# Reshaping a nanobody against a bacterial DUF2249 protein

The starting design is a nanobody, a single antibody domain, that lies across a helix of a bacterial DUF2249 domain-containing protein and reaches the neighbouring strand and loop.

Target sequence: MAPEASTLDVREISPRERHPLIFQSFEDLTPGQSFTLVNDHDPKPLYYQLMAEHPGQAGWEYLESGPEVWQVRITRLAN

Starting nanobody: EVQLVESGGGVVQPGGSLRLSCVASRIDVSSSNMAWYRQTPGNQRDWLATIFTSGSIFYADSVKGRFTVSRDNAKNTVYLQMNSLRPEDTALYYCRDWIRSYWGQGTLVTVSS

The two are predicted to dock like this:
Amino acid sequence: MAPEASTLDVREISPRERHPLIFQSFEDLTPGQSFTLVNDHDPKPLYYQLMAEHPGQAGWEYLESGPEVWQVRITRLAN
Amino acid sequence: EVQLVESGGGVVQPGGSLRLSCVASRIDVSSSNMAWYRQTPGNQRDWLATIFTSGSIFYADSVKGRFTVSRDNAKNTVYLQMNSLRPEDTALYYCRDWIRSYWGQGTLVTVSS
């Protein structure tokens, strides 16, 4: 059973502190689980880092593409 | 519904210590990413620290070395140990379930002589 959708809103976190928190949140997902990242700018750099660090293991789907609010569903893919 | 109840706030002199508690219901703190935030009047909330289900703990630079997060799974409670308190630490302190975006109601900490 897939878990309920959840939201990680990092707009209240200093930008330079966001990346380790987001990566740890991804690493804590079980396969098939996801969370929605809410950010105040395009998190595209995170996308490239996530794909490099976890090739074939992450899904990425924009749900809202700015200009003020950016939402991305990040999924840990099941093997 | 998830409920989070903070406690342990109070008045303390500069240089003092306080231990805050966040008691959770309807979730297990051991299976949730739990975080602490604080807010001063007229400002947005500031993230302070997160303890992940894996046991990894991350701190904001402003509190690193002074604040410590811990978890007692048997009591379903997350703690914030605050040492070397300063007047600028005066704020309303909140805990949060990061995945489900639940907030507690807050506990007030006042650091003044």

Nothing here is measured in a lab: every structure and effect comes from computational prediction. Residues are numbered sequentially along each chain, without an antibody scheme.

The nanobody's second binding loop, CDR2, rests Phe52 and Phe58 on the target helix around Leu21 and Gln24. From CDR3, Trp98 covers the target's hydrophobic Leu8, Ile13 and Leu21, while Ile99 meets the strand. The framework helps too: Trp47 lies against target Ile13, Glu17 and Leu21, and Asp61 forms a salt bridge with target Arg16.

## Trial 1: phenylalanine 52 to isoleucine, tyrosine 59 to arginine

In CDR2, Phe52 lies against target Leu21, Gln24 and Ser25, while Tyr59 grazes target Glu17. The variant is predicted to bind more weakly than the start, which remains the best design so far. No reliable pose emerges, and either replacement could be responsible.

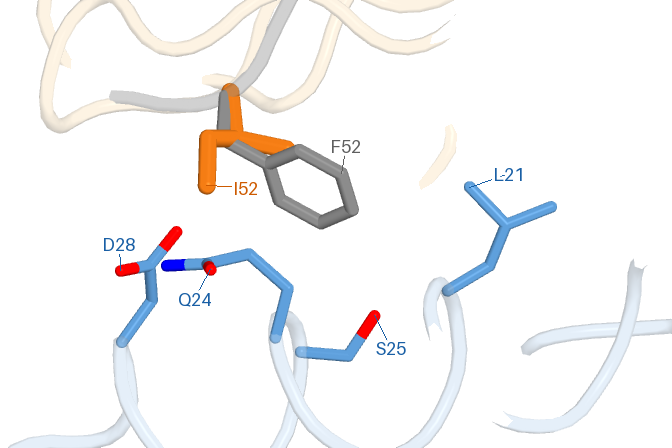
Phenylalanine 52 to isoleucine, overlaid on the earlier pose, with the old side chain gray, the new one orange and target Leu21, Gln24 and Ser25 blue. In every panel, a dashed line is a polar contact in that particular model; the text goes by what most predictions agree on, which may be fewer bonds.

## Trial 2: serine 54 to arginine, tryptophan 98 to glutamine, isoleucine 99 to leucine

The binder's Ser54 hydrogen-bonds to target Gln24, Trp98 covers the hydrophobic patch, and Ile99 meets target Ser6 through packing and a backbone hydrogen bond. Predicted binding is about the same, so the start stays.

Arg54 rests on target Asp28, and Gln98 keeps only Leu8 of the patch. Leu99 touches target Ser6 and Leu8 and pairs backbones with Thr7. Gains along the strand may offset losses on the patch.

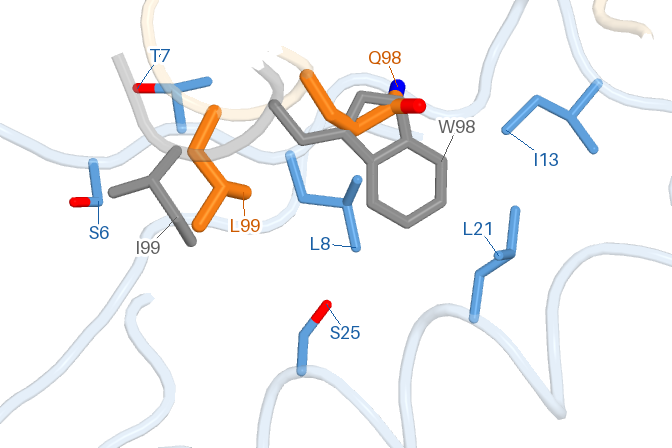
Tryptophan 98 to glutamine and isoleucine 99 to leucine, near target Ser6, Thr7, Leu8, Ile13 and Leu21.

## Trial 3: phenylalanine 52 to threonine, serine 54 to tyrosine, serine 101 to tyrosine

Phe52 and Ser54 engage the target helix, and CDR3's Ser101 skims target Thr7. Predicted binding is far weaker. The pose is uncertain, so lost packing at position 52 is only a possible cause.

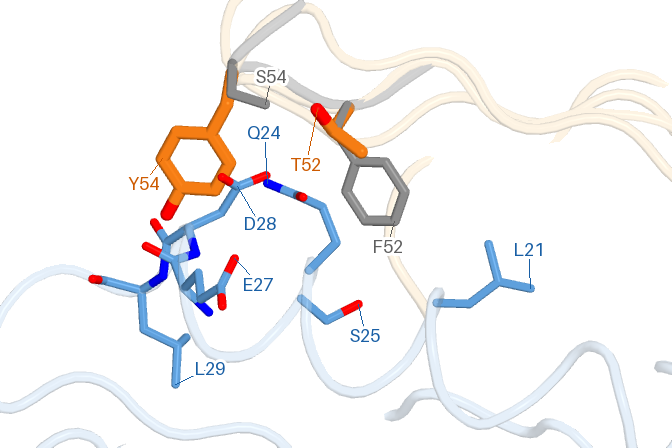
Phenylalanine 52 to threonine and serine 54 to tyrosine, overlaid on the earlier pose by target Leu21, Gln24 and Asp28.

## Trial 4: serine 54 to threonine, phenylalanine 58 to tyrosine

Ser54 bonds to target Gln24, and Phe58 sits on target Pro20, Leu21 and Gln24. Together the replacements are predicted to be damaging. Both are chemically modest, and there is no dependable pose to explain the loss.

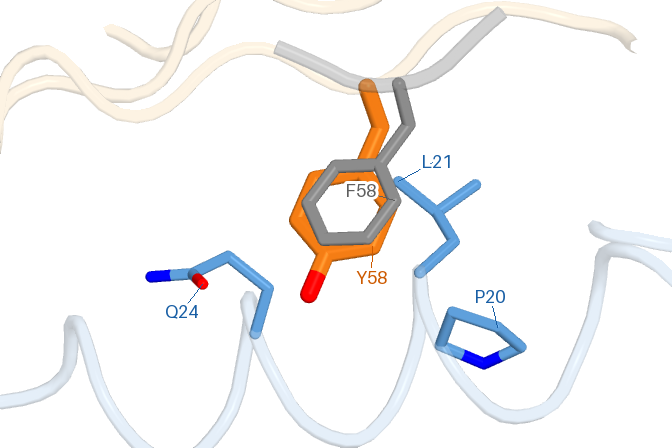
Phenylalanine 58 to tyrosine, beside target Pro20, Leu21 and Gln24.

## Trial 5: serine 54 to tryptophan, isoleucine 99 to arginine

The original residues hydrogen-bond to target Gln24 and Ser6, respectively. This variant is predicted to bind more weakly and cannot be placed confidently. Bulk beside the helix or charge beside the strand might be the cause.

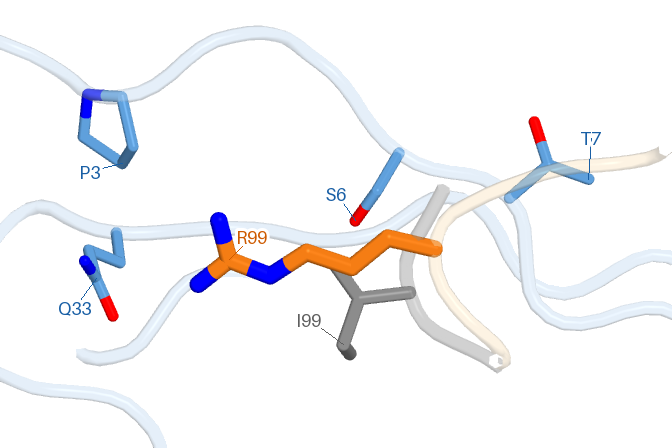
Isoleucine 99 to arginine, overlaid on the earlier pose near target Pro3, Ser6, Thr7 and Gln33.

## Trial 6: threonine 53 to aspartate, serine 56 to arginine, serine 101 to asparagine

These binder residues only brush target Asp28, Gln24 and Thr7, respectively. The combination is predicted to be severely damaging. Asp53 might repel the target's Asp28, though without a settled pose that is conjecture.

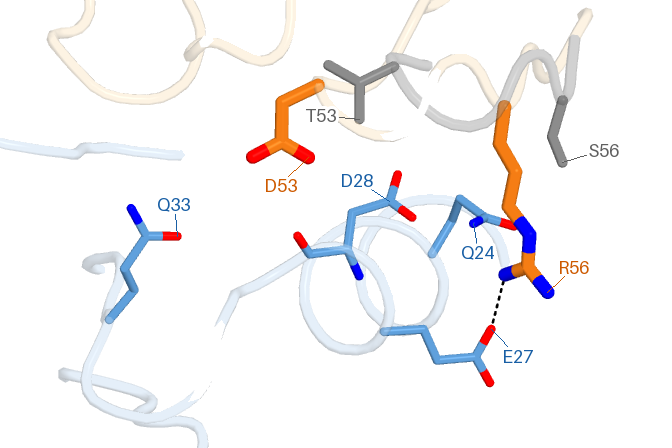
Serine 56 to arginine and threonine 53 to aspartate, near target Gln24, Glu27 and Asp28.

## Trial 7: serine 56 to tyrosine

In CDR2, Ser56 scarcely reaches target Gln24. The replacement is predicted to be tolerated, with no clear gain, and is not kept. Tyr56 does lean on Gln24, but covering a flexible polar side chain probably earns little.

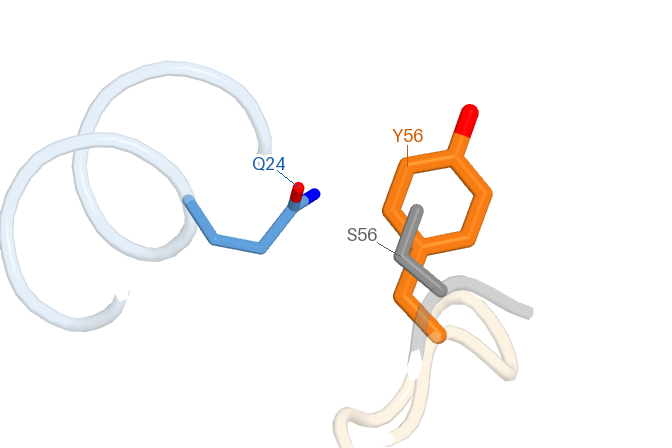
Serine 56 to tyrosine, next to target Gln24.

## Trial 8: phenylalanine 52 to leucine, arginine 100 to leucine

Phe52 lies on the target helix, while CDR3's Arg100 has no lasting contact. Predicted binding is weaker, and the pose is unresolved. Leucine may be a poor substitute for the flat ring, although position 100 could also contribute.

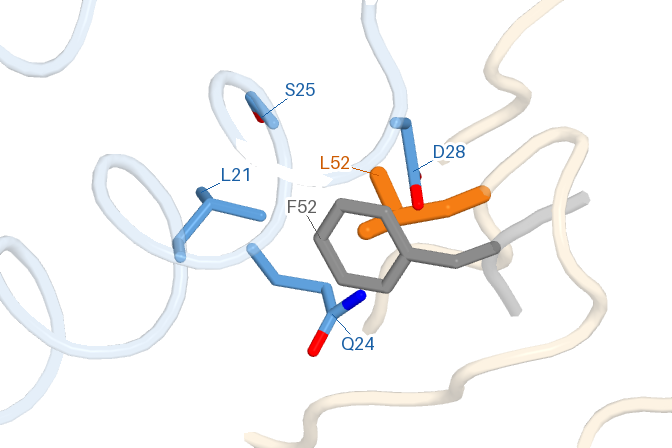
Phenylalanine 52 to leucine, with target Leu21, Gln24 and Ser25.

## Trial 9: phenylalanine 52 to proline

Here only the ring over target Leu21, Gln24 and Ser25 changes. The nanobody is predicted to bind more weakly, with no trustworthy placement. Proline probably sacrifices packing surface and may also distort CDR2.

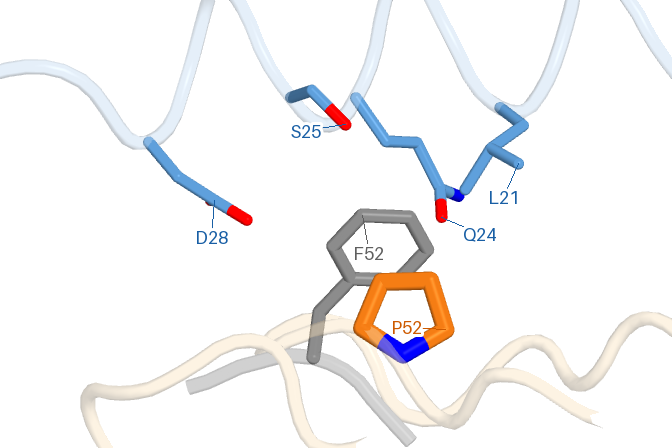
Phenylalanine 52 to proline, by target Leu21, Gln24 and Ser25.

## Trial 10: tryptophan 98 to isoleucine

Trp98 spans target Leu8, Ile13 and Leu21. The replacement is predicted to be damaging and leaves the pose in doubt. Being hydrophobic is apparently not enough, perhaps because isoleucine's short, branched shape fits poorly.

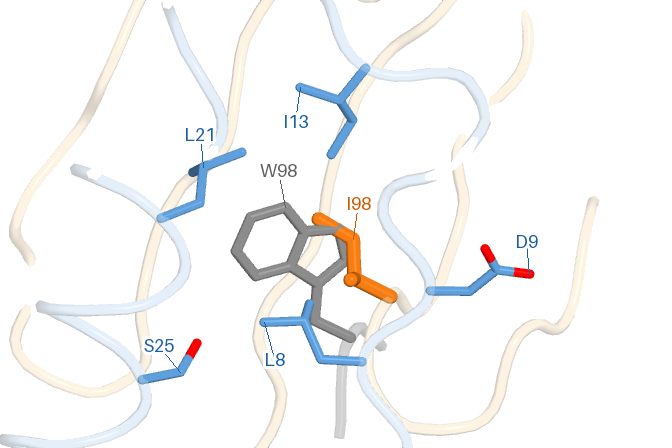
Tryptophan 98 to isoleucine, among target Leu8, Ile13 and Leu21.

## Trial 11: phenylalanine 52 to aspartate

An acid takes the place of the ring on target Leu21, Gln24 and Ser25. Predicted binding is much weaker, and no convincing pose appears. Beyond losing the ring, this would likely put a negative charge near the target's nonpolar Leu21 and acidic Asp28.

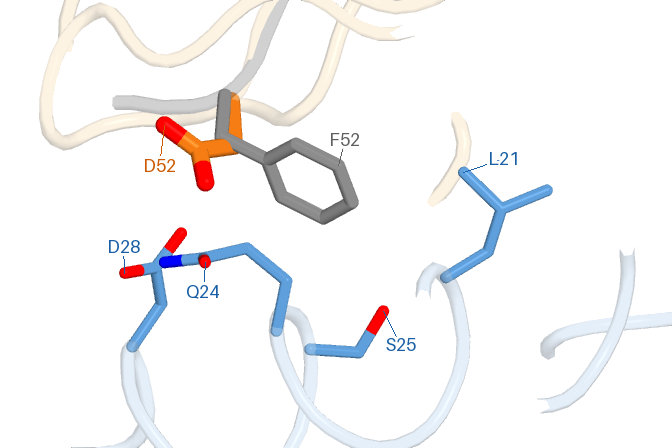
Phenylalanine 52 to aspartate, overlaid on the earlier pose by target Leu21, Gln24, Ser25 and Asp28.

## Trial 12: tryptophan 98 to arginine

A positive side chain replaces the ring covering the target's hydrophobic patch. This design is predicted to bind far more weakly. Its pose is unreliable, but the cost of burying a charge among nonpolar residues is a plausible reason.

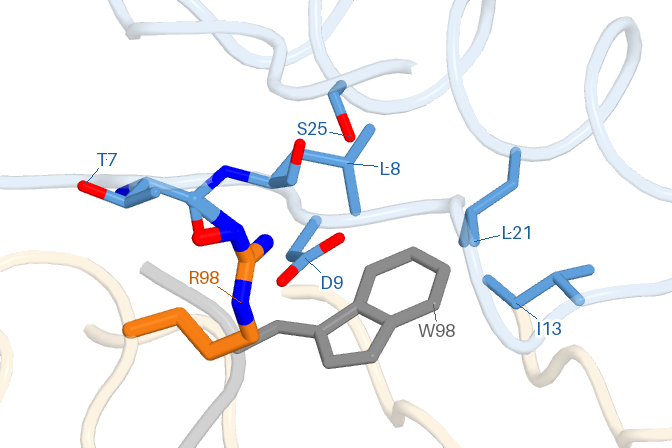
Tryptophan 98 to arginine, near target Leu8, Ile13 and Leu21.

## Trial 13: serine 56 to tyrosine, phenylalanine 58 to tyrosine

Ser56 grazes target Gln24, and Phe58 covers target Pro20, Leu21 and Gln24. Predicted binding hardly changes, so the start is still the best design so far. Tyr56 rests on Gln24, while Tyr58 keeps the old packing and hydrogen-bonds to that same residue. The new bond may merely replace one to water.

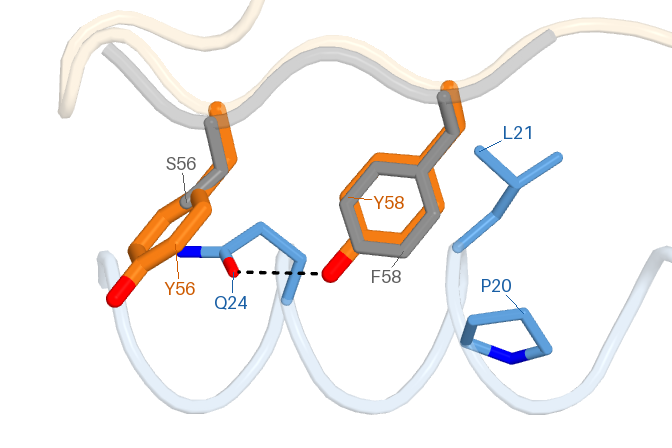
Phenylalanine 58 to tyrosine and serine 56 to tyrosine, with target Pro20, Leu21 and Gln24.

## Trial 14: isoleucine 99 to phenylalanine

Ile99 meets the target strand at Ser6. The variant is predicted to bind more tightly and becomes the best design so far.

Phe99 reaches target Ser6, Leu8, Ser25 and Phe35, and its backbone hydrogen-bonds to that of target Thr7. Elsewhere, the binder's Gln44 gains a hydrogen bond to the target's Arg11 backbone, and Trp98 gains one to target Ser25. The ring probably fills space between strand and helix, seating CDR3 more snugly.

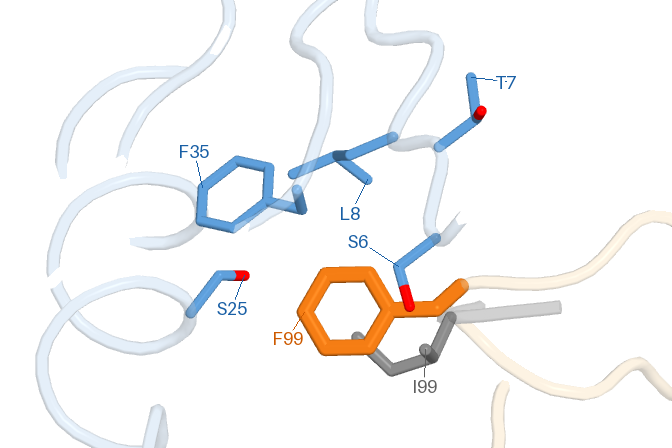
Isoleucine 99 to phenylalanine, among target Ser6, Thr7, Leu8, Ser25 and Phe35.

## Trial 15: phenylalanine 99 to leucine

The newly adopted Phe99 bridges the target's strand and helix. Leucine leaves predicted binding about level, so phenylalanine stays. Leu99 touches target Ser6, Thr7, Leu8 and Phe35 and preserves the backbone pairing, while the binder's Arg96 gains a hydrogen bond to the target's Thr7 backbone. Hydrophobic reach seems to matter more here than aromaticity.

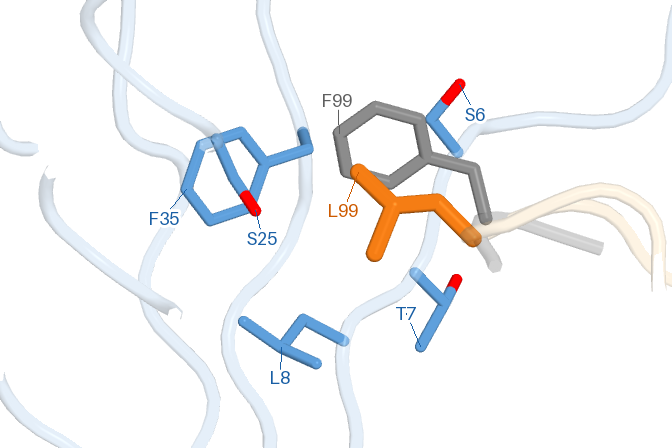
Phenylalanine 99 to leucine, beside target Ser6, Thr7, Leu8 and Phe35.

## Trial 16: methionine 34 to leucine, tryptophan 98 to phenylalanine, arginine 100 to histidine

Trp98 covers the hydrophobic patch and bonds to target Ser25, whereas CDR1's Met34 and CDR3's Arg100 lack persistent contacts. Predicted binding is stronger, and all three replacements are carried forward.

Phe98 still spans target Leu8, Ile13 and Leu21, His100 meets target Glu4, and Leu34 stays off the interface. The hydrogen bonds from binder positions 98 and 44 disappear. A compact ring or the added contact may help, but their effects cannot be separated.

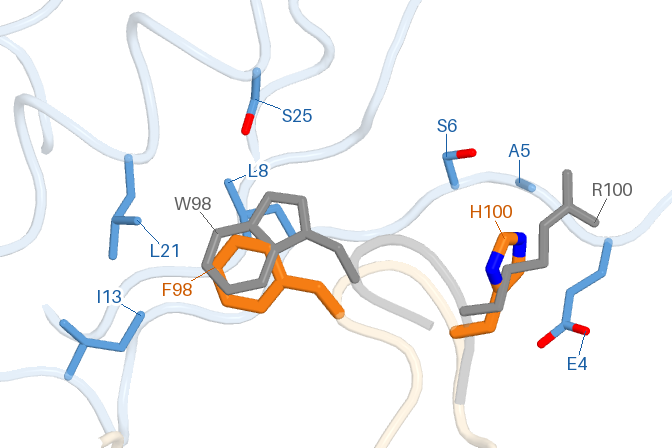
Tryptophan 98 to phenylalanine and arginine 100 to histidine, near target Glu4, Leu8, Ile13 and Leu21.

## Trial 17: threonine 50 to phenylalanine, phenylalanine 99 to glutamine

CDR2's Thr50 just reaches target Leu21. Phe99 now lies on target Ser6, Leu8 and Ser25, pairing backbones with Thr7. The replacements are predicted to be highly damaging and are dropped.

Phe50 contacts target Leu8 and Leu21, but Gln99 only skims target Ala5 and Ser6, and Phe98 loses target Ile13 and Leu21. Polar glutamine may release the strand, or the new ring may crowd CDR3 off the patch.

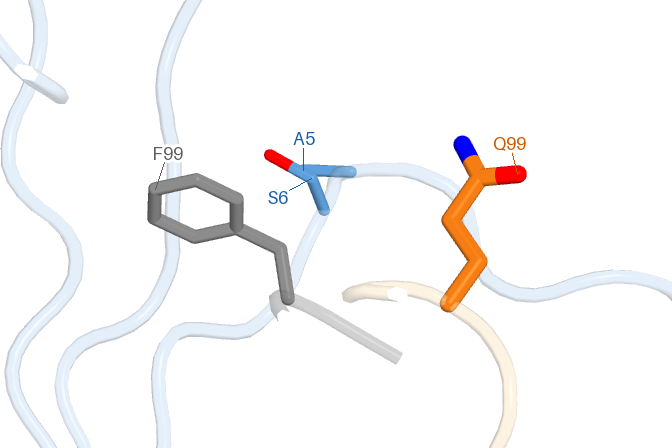
Phenylalanine 99 to glutamine near target Ala5 and Ser6, with the old binder overlaid on the new pose.

## Trial 18: serine 32 to valine, asparagine 33 to serine

Neither CDR1 residue consistently touches the target. The pair is predicted to be advantageous and is kept.

The new residues also stay off the interface, yet CDR2 gains contacts: Phe52 recovers its packing on target Ser25, Ser54 hydrogen-bonds to target Asp28, and Ser56 settles against target Gln24. The effect is probably indirect, perhaps through a shift in the neighbouring loops.

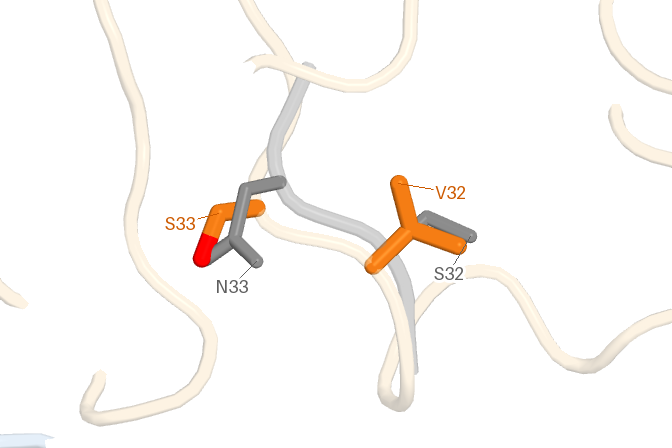
Asparagine 33 to serine and serine 32 to valine, with no target residue close enough to draw.

## The final design

The overall best comes from trial 18 and is predicted to bind far more tightly than the start, with a confidently modelled interface. Its new residues are Val32, Ser33, Leu34, Phe98, Phe99 and His100.

Final nanobody: EVQLVESGGGVVQPGGSLRLSCVASRIDVSSVSLAWYRQTPGNQRDWLATIFTSGSIFYADSVKGRFTVSRDNAKNTVYLQMNSLRPEDTALYYCRDFFHSYWGQGTLVTVSS

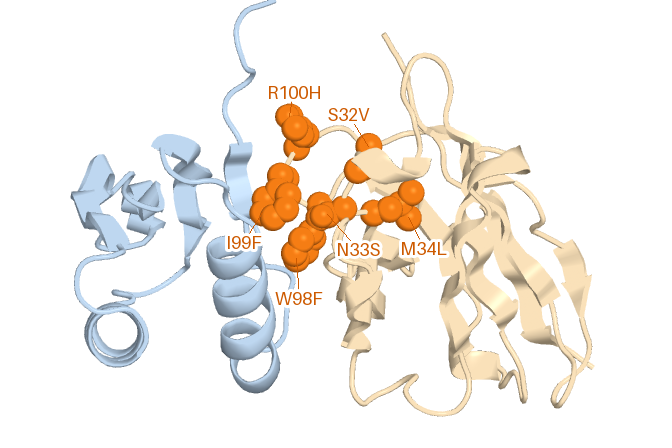
The final complex, with the target pale blue, the binder pale orange and side chains that differ from the start as orange spheres.

## What this target wants from a binder

On the target helix around Leu21 and Gln24, the predictions favor aromatic rings at binder positions 52 and 58. Every variant lacking Phe52 fares worse, while tyrosine at 58 is tolerated in one pairing but not another. Small serines suffice at 54 and 56.

In CDR3, they favor an aromatic residue at 98 over target Leu8, Ile13 and Leu21, although glutamine is tolerated in one combination. At 99, they favor phenylalanine or leucine, which reach target Leu8 and pair backbones with Thr7.

Around this core, the final model has the binder's Trp47 on target Ile13 and Leu21, Asp61 paired with target Arg16, Gln44 bonded to the target's Arg11 backbone, and His100 bonded to target Glu4. None of these is tested alone.

The predictions argue against aspartate or proline at 52, arginine or isoleucine at 98 and, less certainly, polar or charged side chains at 99. Extra contact with target Gln24 alone brings little, whereas replacements just outside the interface, as in CDR1, can strengthen predicted binding.